A histidine lies among leucines, tyrosines and a methionine on the helical face of this target, offering a polar group in otherwise greasy surroundings. The target is a rubrerythrin diiron-binding domain-containing protein from the TACK group, and the binder is a two-helix minibinder of 63 residues. Every structure here was predicted, and every effect reflects a computed assessment of the interface, not a measurement.

Target sequence: MEAGLLPGYRYNRPVLLEMAVAAEESARAFYSALSRRFPGHAAFFNQLAGDEEQHAKTYRRLLSGGEAYASEEERKLADRYIQALETSGLVSSLRKGAERAGEVGDLKSAMQAAVQMEKDTVLLYHSIAMAAGNEDRREIYSIIDVELSHLAKIESLLKTV

Starting binder: MSSSSSSLSKLLLKRLDENIETYDKRLAIEEENGSDESVIETIKEIKEFAKKIVKAAIEEDEE

Residues numbered above 63 belong to the target, and lower numbers are the binder's unless stated otherwise. At the start, the binder's first helix ran from Leu77 past that histidine, His126, to Asp145, while its second lay across Leu151, Leu123 and Tyr81. Each variant was built on, and compared with, the working design, meaning the best so far.

The first variant was L12F/A50R. Leu12 had packed against Leu77, and Ala50 had just grazed Leu123. The modelled interface deteriorated. Phe12 additionally reached Tyr81, and Arg50 hydrogen-bonded to His126 and lay against Met130. These added contacts do not explain the result, though either larger side chain may have been an awkward fit.

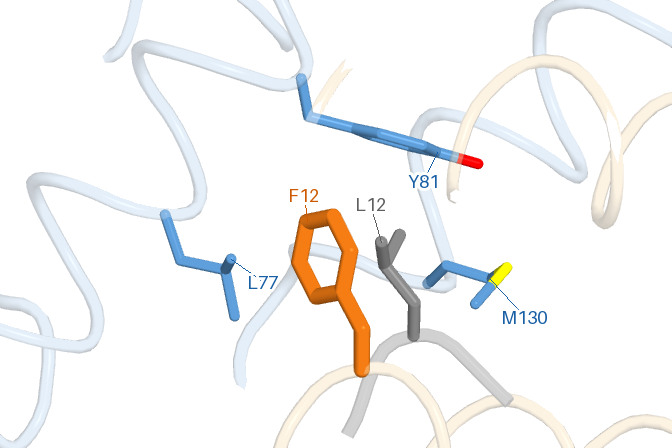
L12F beside Leu77, Tyr81 and Met130, with the old side chain in gray, the new one in orange and target residues in blue. Throughout, dashed lines are the polar contacts of just the one model drawn; the discussion ignores those that don't recur across predictions.

E30K/A50L replaced the same alanine, along with a glutamate that had brushed Ala152. Again the modelled interface deteriorated. Lys30 found no stable partner, and Leu50 rested on His126. Both variants had enlarged position 50, suggesting limited room there, although neither tested this alone.

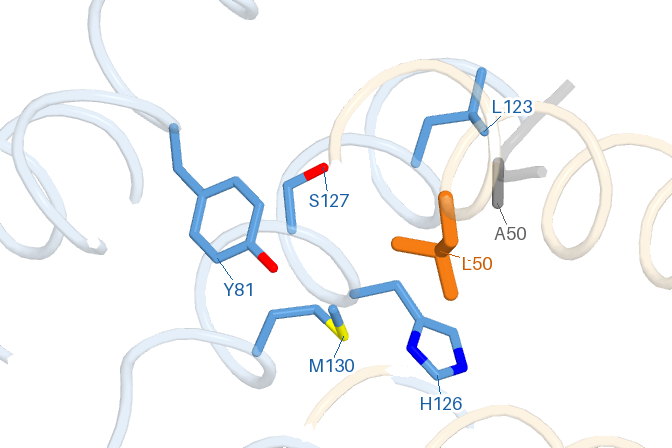
A50L with the target's Tyr81, Leu123, His126, Ser127 and Met130.

R26L/D36S altered two salt-bridging residues: Arg26 had paired with Asp145, and Asp36 with Lys159. The result was a deterioration of the modelled interface. Leu26 only skimmed His126, while Ser36 hydrogen-bonded to Glu155. Neither new side chain was charged, and one hydrogen bond probably could not replace two ion pairs.

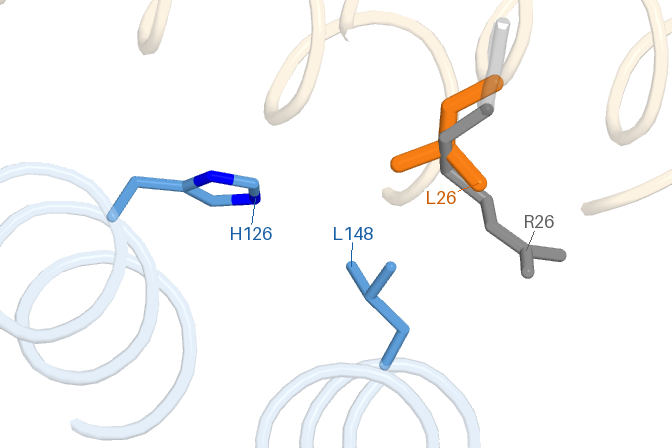
R26L near His126 and Leu148, with the old binder laid onto the new pose.

I29K changed a first-helix isoleucine that had no lasting contact with the target. The modelled interface improved, and this became the working design. Lys29 made no contact either, but Leu8 and Leu12 now reached the target's Pro7 and Leu6, respectively, and Val39 met Leu151. The benefit was presumably indirect, perhaps a shift in how the helices sat.

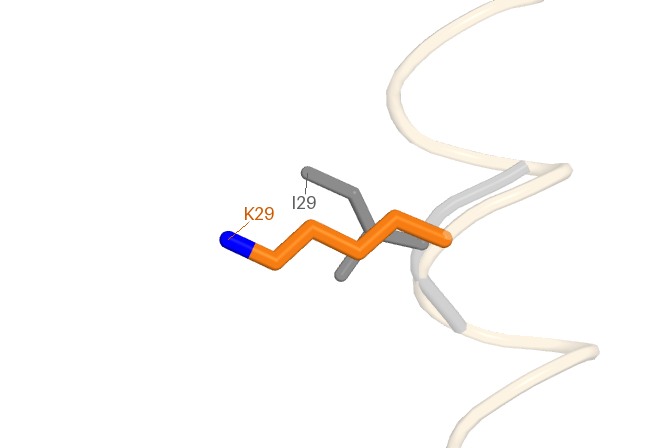
I29K, with the old binder laid onto the new pose and no target residue close enough to draw.

L8S/N19L/R26L/F49I touched both helices. Leu8 had packed around Leu77, Asn19 had hydrogen-bonded to Tyr141, Arg26 had paired with Asp145, and Phe49 had covered Leu85, Leu90 and Leu123. The modelled interface deteriorated sharply, and the binder could no longer be placed reliably. Changing hydrophobic and polar anchors together probably removed too much, with no single edit identifiable as the cause.

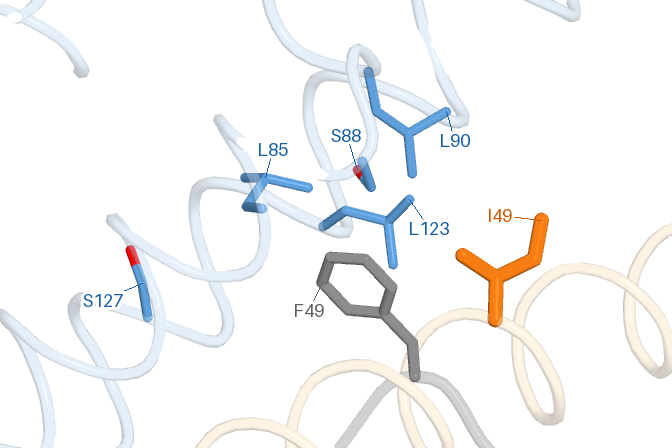
F49I among the target's Leu85, Ser88, Leu90 and Leu123.

In V39T/T42L/A50G/E59I, Val39 had packed on Leu151 and Ala152, Thr42 on Lys119, Val122 and Leu148, and Ala50 on Met130, while Glu59 had grazed Arg80. The modelled interface was essentially unchanged, so the edits were dropped. Thr39 and Ile59 lacked stable contacts, Leu42 kept only Lys119, and Gly50 hardly reached Met130. New hydrogen bonds from Arg15 to Asn134 and Ser38 to Lys119 may have compensated.

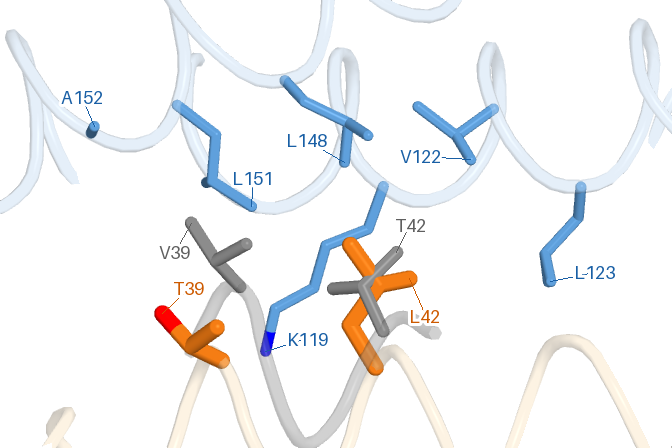
T42L and V39T near Lys119, Val122, Leu148, Leu151 and Ala152.

Next came L8R/R15Q/S38L/E41Y. Leu8 had lain on Leu77, and Arg15 had hydrogen-bonded to the backbone of the target's Gly4, Met130 and Ala132. Ser38 had bonded to Glu155, and Glu41 had paired with Lys119. A large deterioration of the modelled interface followed. Gln15 and Tyr41 held nothing, Leu38 packed on Val115 and Leu151, and Arg8 sat near the positively charged Lys76. Lost polar links and charge repulsion were both plausible causes.

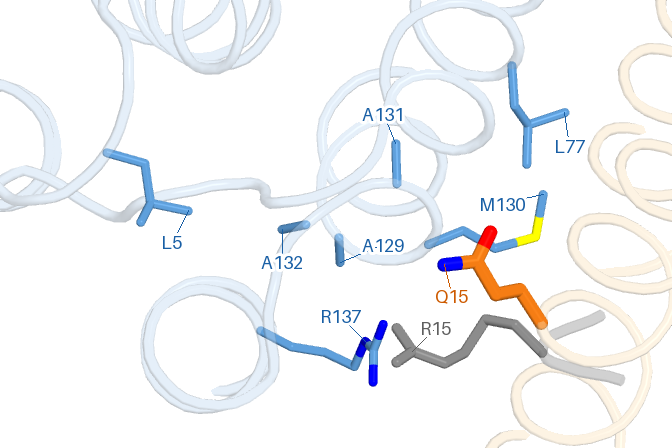
R15Q beside the target's Leu77, Met130, Ala132 and Arg137.

L12M/Y23N/S38V/E60L was spread along the site. Leu12 had touched the target's Leu6, Tyr23 had packed on His126 and Tyr141, Ser38 had met Leu151 and Glu155, and Glu60 had rested on Arg80. The modelled interface improved, and all four edits were carried forward. Met12 lay on Leu77 and Arg80, Val38 kept serine's neighbours without its hydrogen bond, Leu60 met Gln83, and Asn23 only brushed His126. Added nonpolar packing may have helped, but no edit could be credited alone.

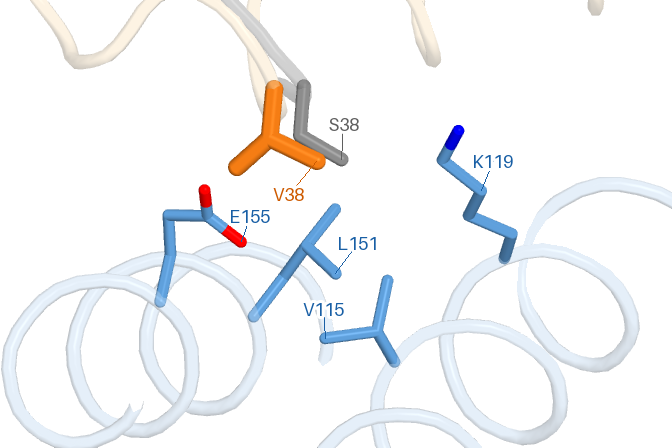
S38V with the target's Val115, Lys119, Leu151 and Glu155.

T22V/L60F replaced a threonine lying on Tyr141 and the new leucine on Gln83. The modelled interface held level, and the working design stayed as it was. Val22, similar in shape to threonine, kept Tyr141, and Phe60 extended to Ala84. Both positions seemed to tolerate these nonpolar replacements without profiting.

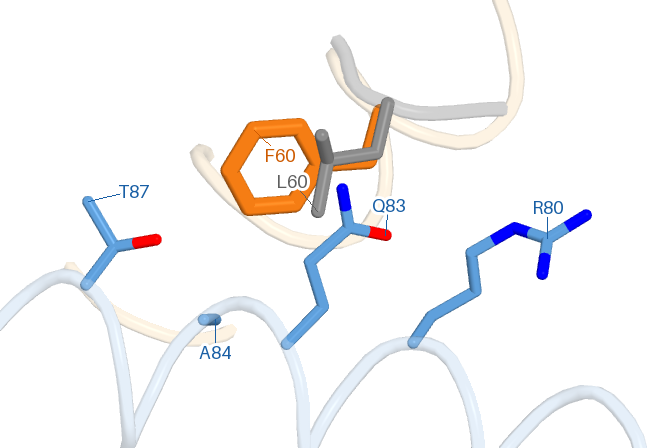
L60F near Arg80, Gln83, Ala84 and Thr87.

Before M12I/N19Q/R26M/E45Y, Met12 had spanned Leu77 and Arg80, Asn19 had hydrogen-bonded to His126, and Arg26 and Glu45 had paired with Asp145 and Lys119, respectively. With these edits the modelled interface deteriorated. Gln19 added a bond to the His126 backbone, but Ile12 kept only Leu77, Met26 made glancing contacts and Tyr45 moved to Leu123. The two lost salt bridges probably outweighed any gain.

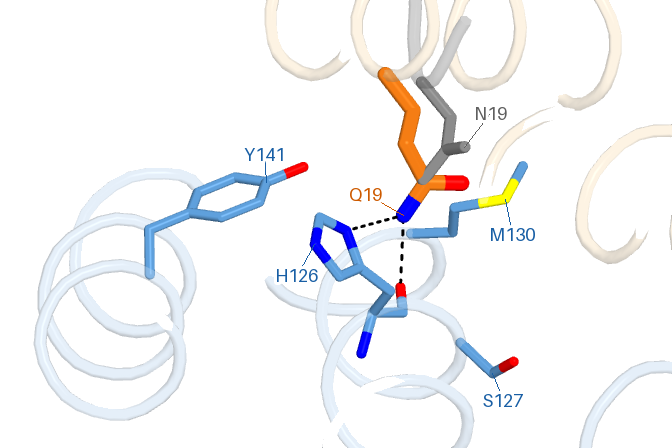
N19Q beside His126, Ser127, Met130 and Tyr141.

M12L/N19Y/D24E/V54I revisited Met12 and Asn19, and also changed Asp24, which had no partner, and Val54, which had packed on Tyr81 and Met130. The modelled interface deteriorated severely. Leu12 lost Arg80 and Glu24 stayed free, yet Tyr19 still bonded to His126 and Ile54 kept valine's partners. Extra bulk at 19 or 54 may have displaced the helices, since Thr22 lost Tyr141 and Ala57 lost Tyr81.

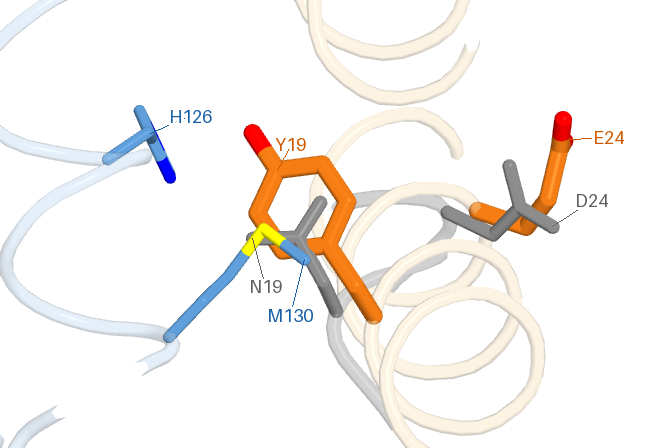
N19Y and D24E, with the target's His126 and Met130.

E45V/I53W acted on the second helix, where Glu45 had paired with Lys119 and Ile53 had packed on Ala84 and Leu85. Here too the modelled interface deteriorated greatly. Val45 touched Leu123 without a salt bridge, and Trp53 added Tyr81, while Thr42 lost Val122 and Ile43 lost Leu148. The large ring may have lifted the helix, though the missing charge could also have mattered.

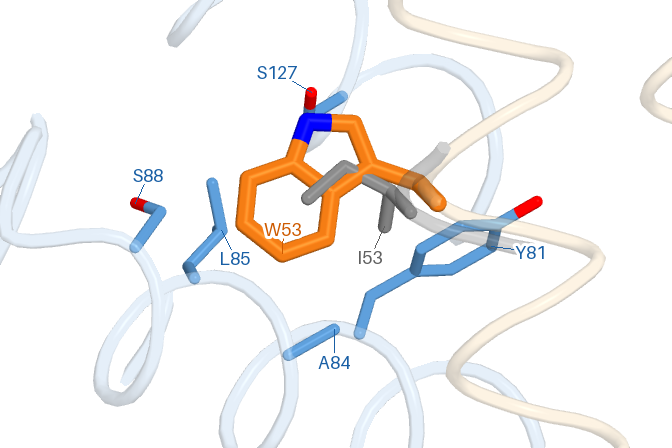
I53W against Tyr81, Ala84, Leu85, Ser88 and Ser127.

A50G, on its own, removed the methyl group that had rested on Met130. No appreciable change in the modelled interface resulted, and alanine was retained. Gly50 scarcely touched Met130, so that small contact apparently contributed little.

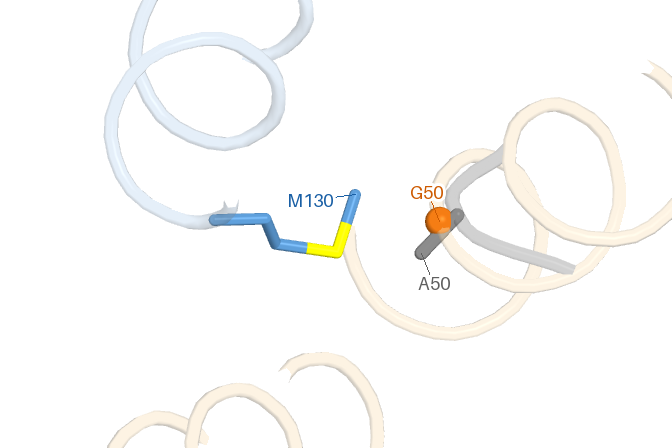
A50G next to the target's Met130.

L16A/I53Y changed Leu16, which had grazed Met130, and Ile53 on Ala84 and Leu85. The modelled interface suffered a large deterioration. Ala16 still grazed Met130. Tyr53 met Tyr81 and hydrogen-bonded to Ser88, but both it and Phe49 lost Leu85. As with tryptophan, an aromatic ring at 53 looked too bulky, although shortening Leu16 may have contributed.

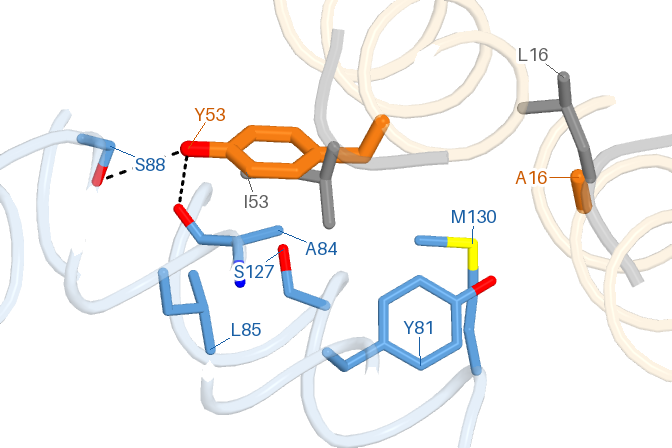
I53Y and L16A with Tyr81, Ala84, Leu85, Ser88 and Met130.

L8V/V54T replaced Leu8, which had packed on Glu73, Lys76 and Leu77, and Val54, which had touched Tyr81 and Met130. The modelled interface improved, and the pair entered the working design. Val8 kept the same partners, while Thr54 hydrogen-bonded to Tyr81. Elsewhere, Glu18 paired with Arg137 and Asn19 bonded to Tyr141. Threonine adds a hydroxyl to a valine-like shape, which plausibly suited the tyrosine, though the edits were not separated.

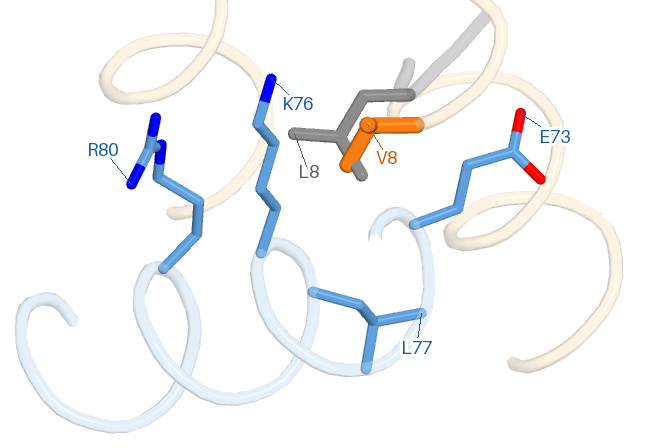
L8V beside Glu73, Lys76, Leu77 and Arg80.

In S7K/D36P, Ser7 had hydrogen-bonded to Glu73, and the loop residue Asp36 had by now only brushed Ala152 and Lys159. The modelled interface neither improved nor deteriorated, and the edits were set aside. Lys7 barely reached Glu73 despite its opposite charge, and Pro36 packed on Ala152. Small losses and gains at the edges may have cancelled.

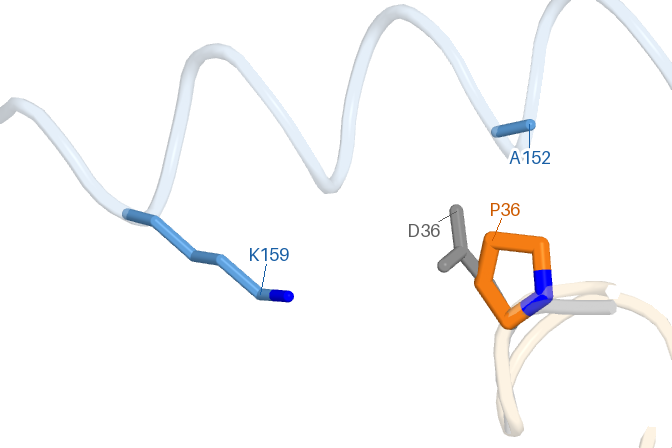
D36P near the target's Ala152 and Lys159.

K51Y swapped a lysine that had made no stable target contact. The modelled interface stayed much the same, and the lysine remained. Tyr51 found no partner either, probably because this position was out of the target's reach.

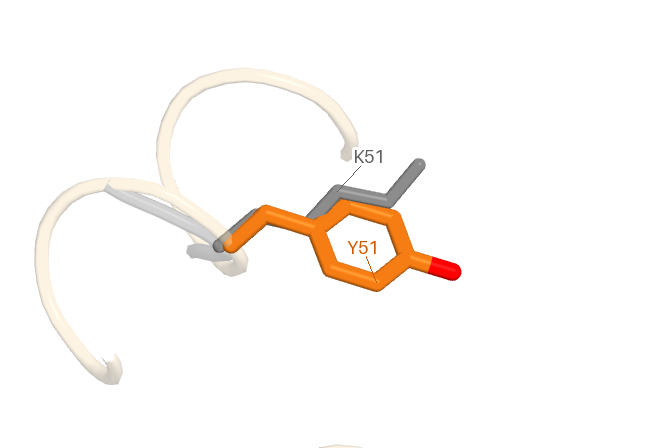
K51Y, with no target residue close enough to draw.

L16P replaced a first-helix leucine that had packed on Met130. The modelled interface deteriorated drastically. Pro16 lost that contact, and Thr54 no longer packed on Tyr81. Proline lacks the backbone NH that a helix needs for hydrogen bonding, so it probably distorted the helix between Arg15 and Asn19.

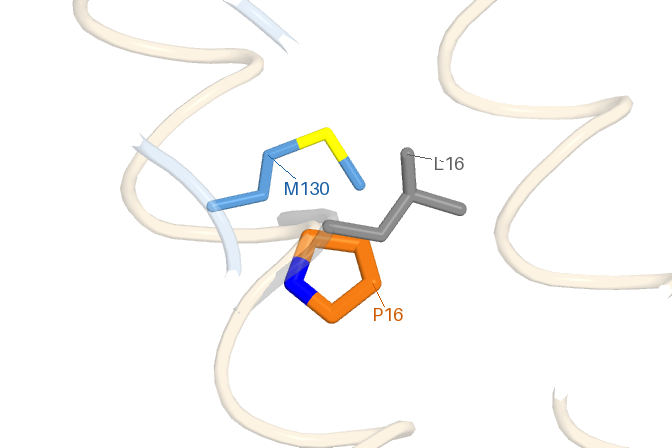
L16P beside the target's Met130.

The best design overall was the one reached with L8V/V54T, carrying L8V/L12M/Y23N/I29K/S38V/V54T/E60L relative to the start. Its modelled interface was greatly improved over the starting one and was predicted with confidence.

Final binder: MSSSSSSVSKLMLKRLDENIETNDKRLAKEEENGSDEVVIETIKEIKEFAKKITKAAIELDEE

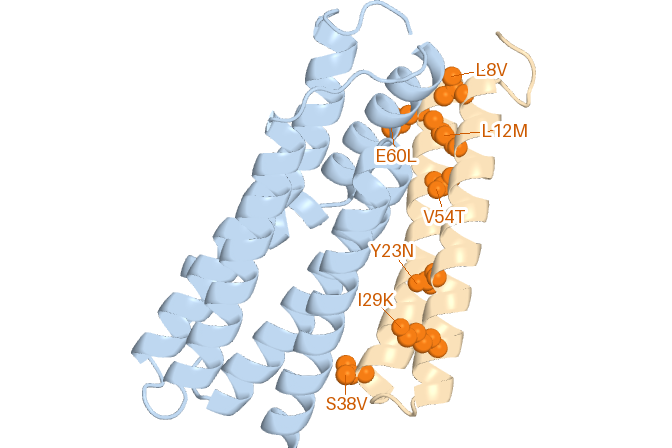
The final complex, with the target in pale blue, the binder in pale orange and the changed side chains as orange spheres.

The predictions favored a binder that covered this target's nonpolar strip with closely fitting side chains: valine, leucine and methionine at 8, 11 and 12 over Leu77, isoleucine and phenylalanine at 46 and 49 over Leu123, and isoleucine at 53 on Ala84 and Leu85. Near His126, Met130 and Tyr81 they favored compact residues, with asparagine at 19, alanine or glycine at 50, and threonine at 54. Around the rim they favored complementary charges, namely Arg15 with Glu74, Glu18 with Arg137, Arg26 with Asp145, Glu45 with Lys119 and Asp61 with Arg80.

Most of these preferences were inferred from combined edits or from contacts that persisted. On that evidence, the predictions argued against uncharged replacements at 15, 26 or 45, large side chains at 50, and aromatic rings at 19 or 53, even where these made new contacts. The clearest thing to avoid, shown by a single edit, was proline at 16, in the middle of the first helix.